The target was a STAS domain-containing protein, and the binder was a nanobody of 124 residues. The site lay across target helices and their adjoining loops, a largely hydrophobic surface with polar and charged groups along its edges.

Target sequence: MQEQGTRVKVEEVSCGSGDPITVLRFSGDITSASQTAVLGNYQGLGTTTRKILLDFSKVEYLNSSGIALVIQMMIAASKQGQVIQTFGLTPHFQKVFTMVGITKYTKLHPDEKSACAAFG

Starting nanobody: EVQLLESGGGLVQPGGSLRLSCAASGFDFSSDVLSWVRQAPGKGPEWVSGILLGVNYTYYARSVEGRFTISRDNSKNTLYLQMNSLRAEDTAVYYCAKIDFEFSPKGHSFSHHRGQGTLVTVSS

All structures and binding effects described here were model predictions, and experiments might show something different. Residues are numbered sequentially along each chain, not by an antibody convention. Each variant was made from, and compared with, the best design up to that point, called the baseline.

In the starting model, the nanobody's CDR2 loop rested against target Ala68, Ile71, Gln72 and Ile75. Its CDR3 loop made backbone hydrogen bonds with target Leu62 and Ser64 and covered target His92, Phe93, Val96 and Met99. Glu65, in the nanobody's framework, formed a salt bridge with target Lys104.

The first variant had phenylalanine in place of Tyr59, methionine in place of Phe101 and proline in place of Ser104. Next to the baseline, it was predicted to bind worse. Binder Tyr59 had hydrogen-bonded to the backbone of target Val100, Phe101 had lain against target Leu62 through Ser64, Ile67 and Val96, and Ser104 had touched target Tyr61. Phenylalanine lacks tyrosine's hydroxyl and proline restricts the backbone, but the variant could not be placed reliably, so the cause remained uncertain.

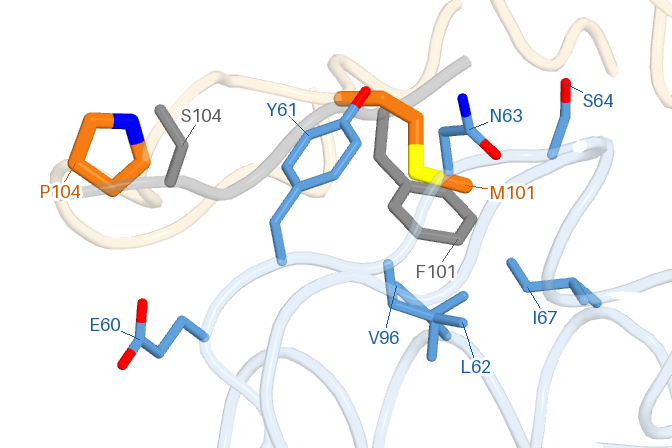
Methionine in place of Phe101 and proline in place of Ser104, with old side chains gray, new ones orange and target residues, including Tyr61, Ser64 and Val96, blue. In every panel, a dashed line is a polar contact in that particular model; the text goes by what most predictions agree on, which may be fewer bonds.

With lysine in place of Tyr59, leucine in place of Ile99 and glycine in place of Ser104, binding was expected to fall far below the baseline. Binder Tyr59 had sat among target Ile71, Ile75 and Tyr105, and binder Ile99 against target Met99. Again no dependable arrangement emerged. A charge in nonpolar surroundings and a more flexible CDR3 were plausible costs, though neither was isolated.

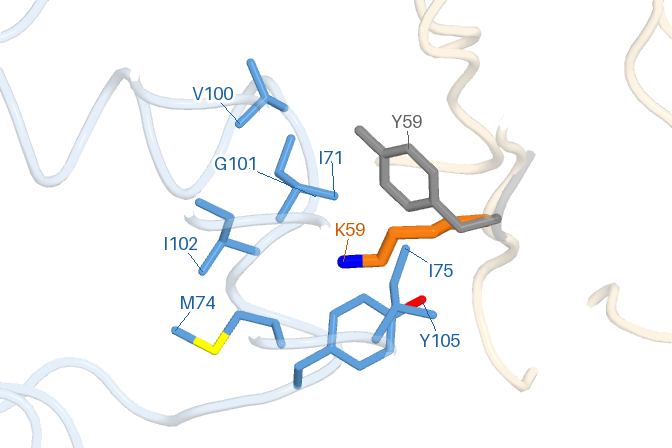
Lysine in place of Tyr59, overlaid on the earlier pose near target Ile71, Ile75, Val100 and Tyr105.

Isoleucine in place of Phe101, valine in place of Phe103 and glutamate in place of Gly107 were assessed together, and the variant was predicted to outperform the baseline. The nanobody shifted on the site. Its Ile101 kept the backbone pairing with target Ser64, added a further hydrogen bond from its backbone to that residue, and still met target Ile67 and Val96. Binder Val103 kept the backbone bond to target Leu62 and the contacts with His92 and Phe93, while also nestling against Leu62 and Val96. Binder Glu107 only grazed target His92.

The smaller, β-branched side chains, which favor an extended backbone, may have let CDR3 settle more closely along the target, although no single mutation could be credited. All three were carried forward.

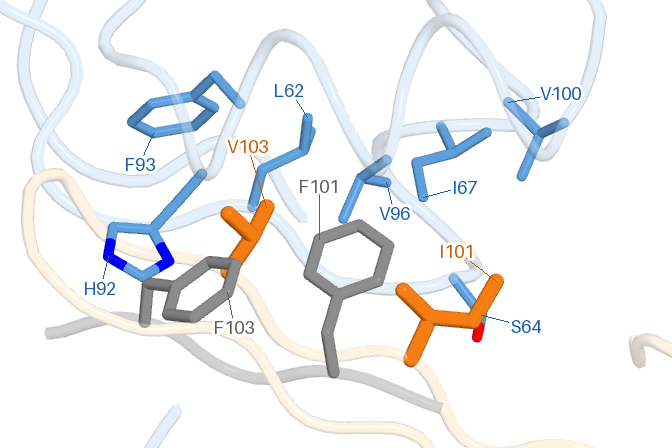
Isoleucine in place of Phe101 and valine in place of Phe103, with target Leu62, Ser64, Ile67, Phe93 and Val96.

A variant with serine in place of Glu102, threonine in place of Glu107 and isoleucine in place of Phe110 was computed to bind about as strongly as the baseline. Binder Ser102 stayed against target Tyr61 without glutamate's hydrogen bond, and Thr107 remained peripheral. Binder Ile110 retained target Met99 but lost Val96, while binder Ile101 now reached Met99 too. The losses appeared minor or offset, and the baseline was kept.

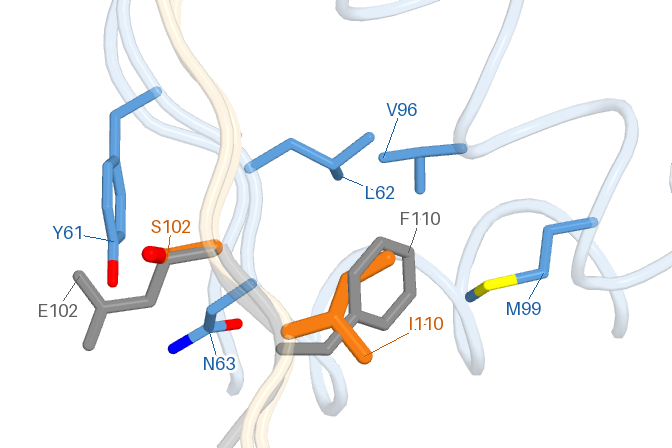
Serine in place of Glu102 and isoleucine in place of Phe110, with target Tyr61, Val96 and Met99.

Next to the baseline, the variant with aspartate in place of Asn56 was predicted to bind about equally well. Neither residue made lasting contact with the target from this CDR2 position, which probably explained why the added charge mattered little. The mutation was not retained.

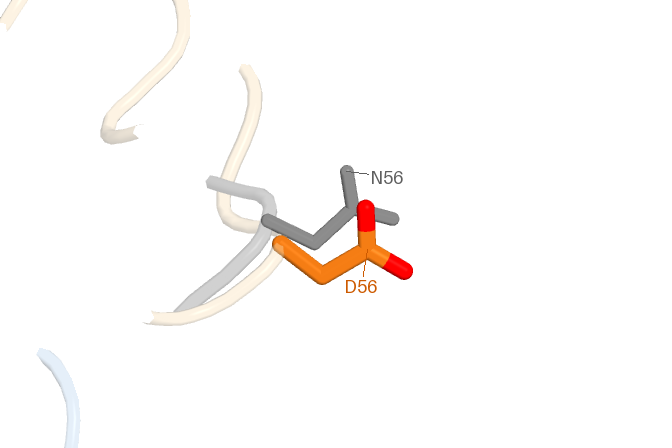
Aspartate in place of Asn56, with no target residue near enough to be drawn.

With threonine in place of Ser104, leucine in place of His108 and glutamate in place of His112, binding was expected to stay roughly level with the baseline. Binder Leu108 covered target His92, Lys95 and Val96 as histidine had, but could not reproduce its hydrogen bond to His92. Binder Thr104 gained contact with target Tyr61, binder Pro105 lost its backbone bond to target Thr90, and position 112 stayed off the interface. Gains and losses may have balanced, and the baseline stood.

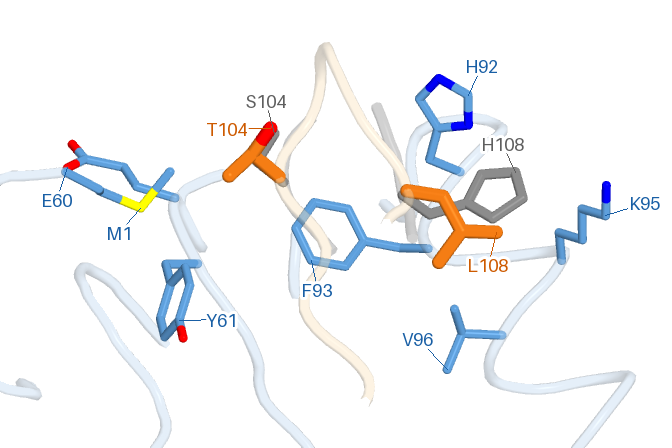
Leucine in place of His108 and threonine in place of Ser104, with target Tyr61, His92, Lys95 and Val96.

Aspartate in place of Val103, arginine in place of Pro105 and tyrosine in place of Glu107 were assessed next, and the modelled binder performed much like the baseline. Its contacts were nevertheless quite different. Binder Asp103 gave up valine's backbone bond and hydrophobic seat, as might be expected of a carboxylate, and Tyr107 found no stable partner. In a shifted pose, binder Arg105 formed a salt bridge with target Asp29, and binder Val33 met target Ala68 and Ile71. These new interactions may have compensated. None of the mutations was kept.

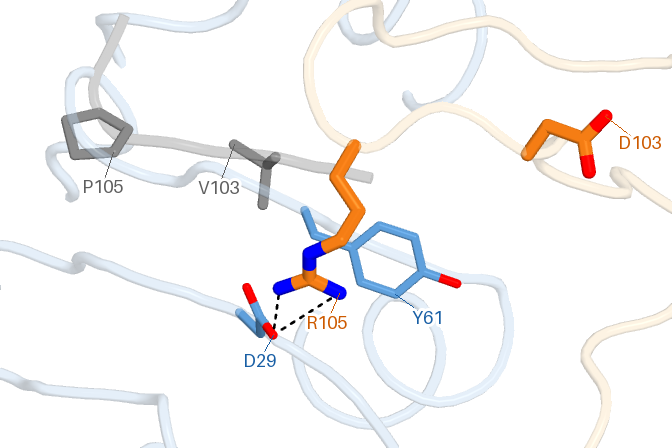
Aspartate in place of Val103 and arginine in place of Pro105, with the old binder overlaid on the new pose near target Asp29 and Tyr61.

The variant with isoleucine in place of Val55 was predicted to bind more strongly than the baseline. At this CDR2 position, both side chains lay against target Ile71 and Gln72. Elsewhere, binder Tyr59 gained contact with target Met99, and binder Tyr57 no longer pressed against target Gly101. Because the mutation stood alone, the gain belonged to it, and its extra methylene group probably filled the space beside the helix more completely. Ile55 joined the baseline.

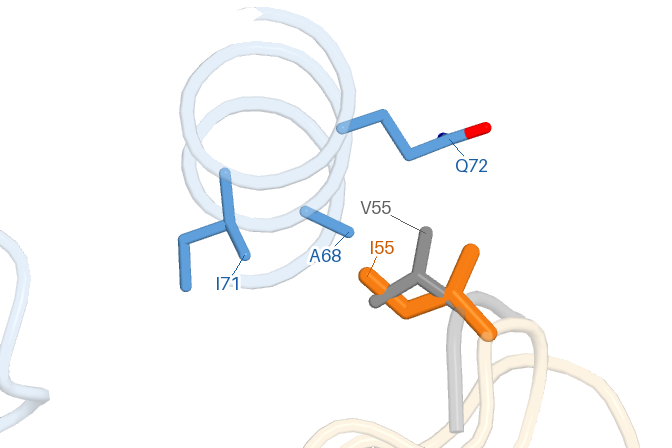
Isoleucine in place of Val55, with target Ala68, Ile71 and Gln72.

Next to this new baseline, the variant with phenylalanine in place of Pro105 was modelled as binding worse. The proline had fitted against target Glu60 and Phe93, with its backbone hydrogen-bonded to target Thr90. Phenylalanine exchanged these interactions for a backbone bond with Glu60. Binder Glu102 also lost its hydrogen bond to target Tyr61, and binder Tyr59 left target Met99. The large ring apparently disturbed proline's compact fit without offering enough in return.

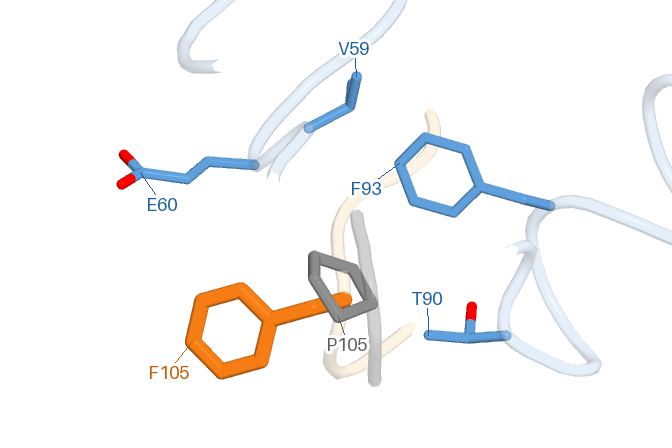
Phenylalanine in place of Pro105, with target Val59, Glu60, Thr90 and Phe93.

With asparagine in place of Tyr57, valine in place of Ile99 and phenylalanine in place of Asp100, binding was expected to decrease relative to the baseline. Binder Tyr57 had touched target Ile71 and Tyr105 while hydrogen-bonding to the backbone of target Val100 and Gly101. The shorter asparagine kept only the Ile71 contact. Binder positions 99 and 100 merely brushed the target before and after, so the loss of tyrosine's reach was the likeliest explanation, though an unproven one. The baseline was unchanged.

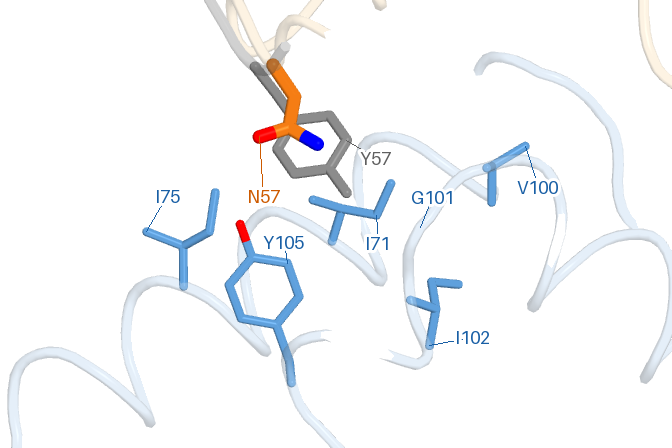
Asparagine in place of Tyr57, with target Ile71, Val100, Gly101 and Tyr105.

Histidine in place of Asp100, histidine in place of Val103 and tyrosine in place of Lys106 gave a binder predicted to underperform the baseline. Binder His103 lost valine's backbone bond to target Leu62 and its seat beside Phe93 and Val96, only skimming target Tyr61. The backbone bond from binder position 106 to target His92 disappeared, and binder His100 made no lasting contact. The nanobody moved, drawing its Ile55 and Tyr57 away from target Ile71. Changes in CDR3 thus seemed able to unsettle CDR2 as well, and the variant was set aside.

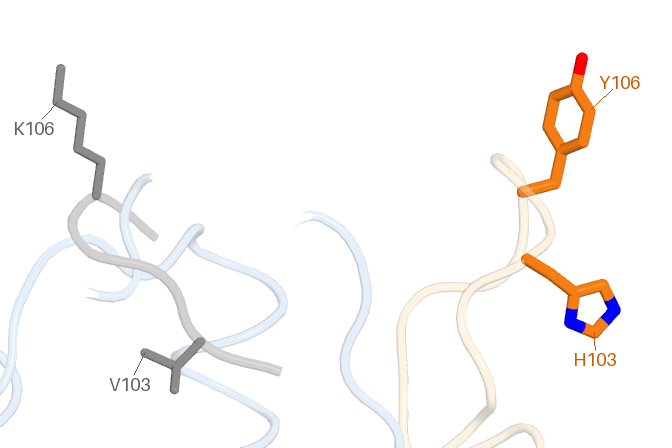
Histidine in place of Val103 and tyrosine in place of Lys106, with the old binder overlaid on the new pose and no target residue near enough to be drawn.

A variant with aspartate in place of Ser104, arginine in place of Lys106 and valine in place of Phe110 was computed to bind less strongly than the baseline. Neither Asp104 nor Arg106 engaged the target consistently, and the backbone bond to target His92 was lost. Binder Phe110 had covered target Val96 and Met99, whereas the smaller valine scarcely reached the surface. The pose again shifted, breaking the hydrogen bonds from binder Tyr57 to the target backbone. The cost could not be divided among the mutations, and none was kept.

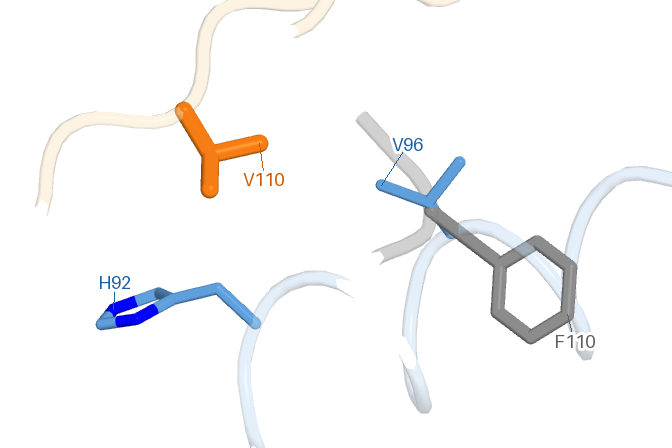
Valine in place of Phe110, with the old binder overlaid on the new pose near target His92 and Val96.

Next to the baseline, a variant with histidine in place of Val33, serine in place of Glu102 and valine in place of Ser109 was predicted to bind better. In CDR1, Val33 had hardly reached target Ser64, but the longer, polar histidine rested against it and formed a hydrogen bond. Binder Ser102 kept contact with target Tyr61 while losing the hydrogen bond, position 109 stayed off the target, and binder Tyr57 lost its bond to target Gly101. His33 offered the most evident explanation, particularly as Ser102 had appeared earlier in a neutral variant, but it was not tested alone. All three mutations entered the baseline.

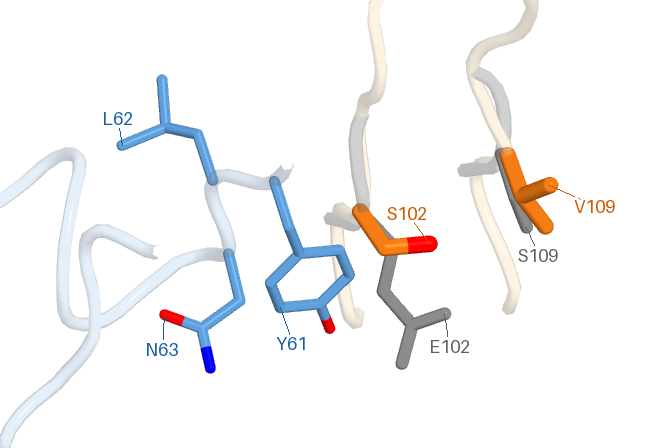
Serine in place of Glu102 and valine in place of Ser109, with target Tyr61, Leu62 and Asn63.

With serine in place of Leu52, histidine in place of Tyr57 and serine in place of Lys106, binding was expected to drop far below the baseline. Binder Leu52 had covered target Ala68, while binder Tyr57 had lain against target Ile71 and Ile75 and bonded to the backbone of Val100. The backbone of binder Lys106 had bonded to target His92. No trustworthy pose was obtained, so the loss of hydrophobic surface from CDR2 was only a plausible cause. The baseline was retained.

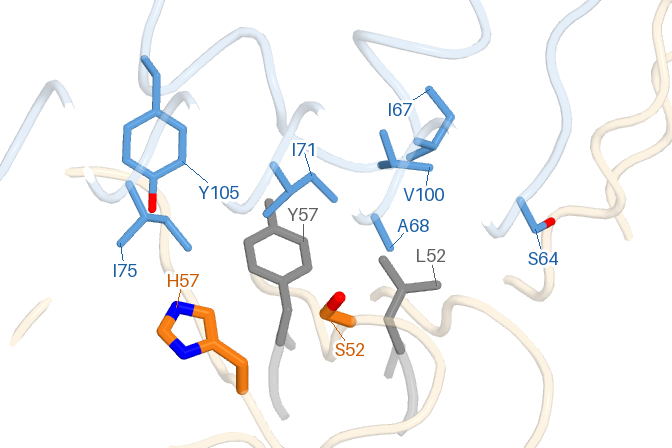
Histidine in place of Tyr57 and serine in place of Leu52, with target Ala68, Ile71, Ile75 and Val100.

Valine in place of Ile55, glutamine in place of Ile101 and tyrosine in place of Val103 were assessed, and the binder was predicted to underperform the baseline by a wide margin. Each new residue made only glancing contact. The backbone bonds to target Leu62 and Ser64 vanished, and in the shifted pose binder His33 and Tyr57 lost their hydrogen bonds to target Ser64 and Val100, respectively. Besides reversing a favorable mutation, the variant put a polar amide and a bulky ring where compact hydrophobic side chains had fitted, which probably displaced CDR3. It was not carried forward.

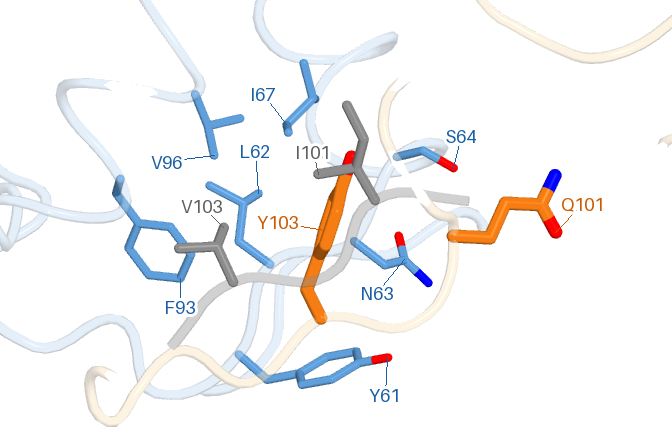
Tyrosine in place of Val103 and glutamine in place of Ile101, with target Tyr61, Leu62, Ser64, Phe93 and Val96.

The best design overall therefore differed from the start by His33, Ile55, Ile101, Ser102, Val103, Glu107 and Val109. It was predicted to bind far better than the starting nanobody, and its interface was modelled with moderate confidence.

Final nanobody: EVQLLESGGGLVQPGGSLRLSCAASGFDFSSDHLSWVRQAPGKGPEWVSGILLGINYTYYARSVEGRFTISRDNSKNTLYLQMNSLRAEDTAVYYCAKIDISVSPKEHVFSHHRGQGTLVTVSS

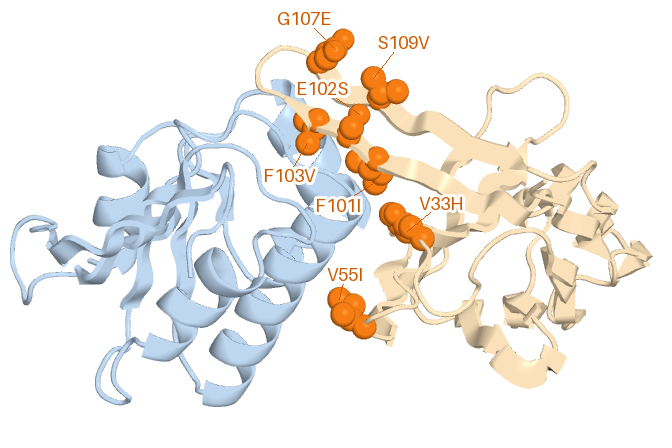
The whole final complex, with the target pale blue, the binder pale orange and the side chains that differ from the start as orange spheres.

For this target, the predictions favored a CDR3 that paired its backbone with target Leu62 and Ser64 and presented compact, branched hydrophobic side chains at binder positions 101 and 103 to target Ile67, Phe93 and Val96. Proline was preferred to phenylalanine at binder position 105, and phenylalanine or isoleucine at 110 covered target Met99. In CDR2, the predictions favored isoleucine over valine at 55, with Leu52 and the tyrosines at 57 and 59 left intact. Histidine at binder position 33 supplied a polar partner for target Ser64, and framework Glu65 paired with target Lys104. Binder positions 56, 102, 107, 108 and 112 appeared more tolerant of change.

The predictions generally disfavored variants that shortened the contacting CDR2 side chains or made them more polar, put polar or bulky residues at 101 and 103, or reduced position 110 to valine. Aspartate at 103 was tolerated only in a shifted pose with a new salt bridge from Arg105. The preferences at 55 and 105 rested on single mutations, while the other preferences were inferred from combined mutations and modelled contacts.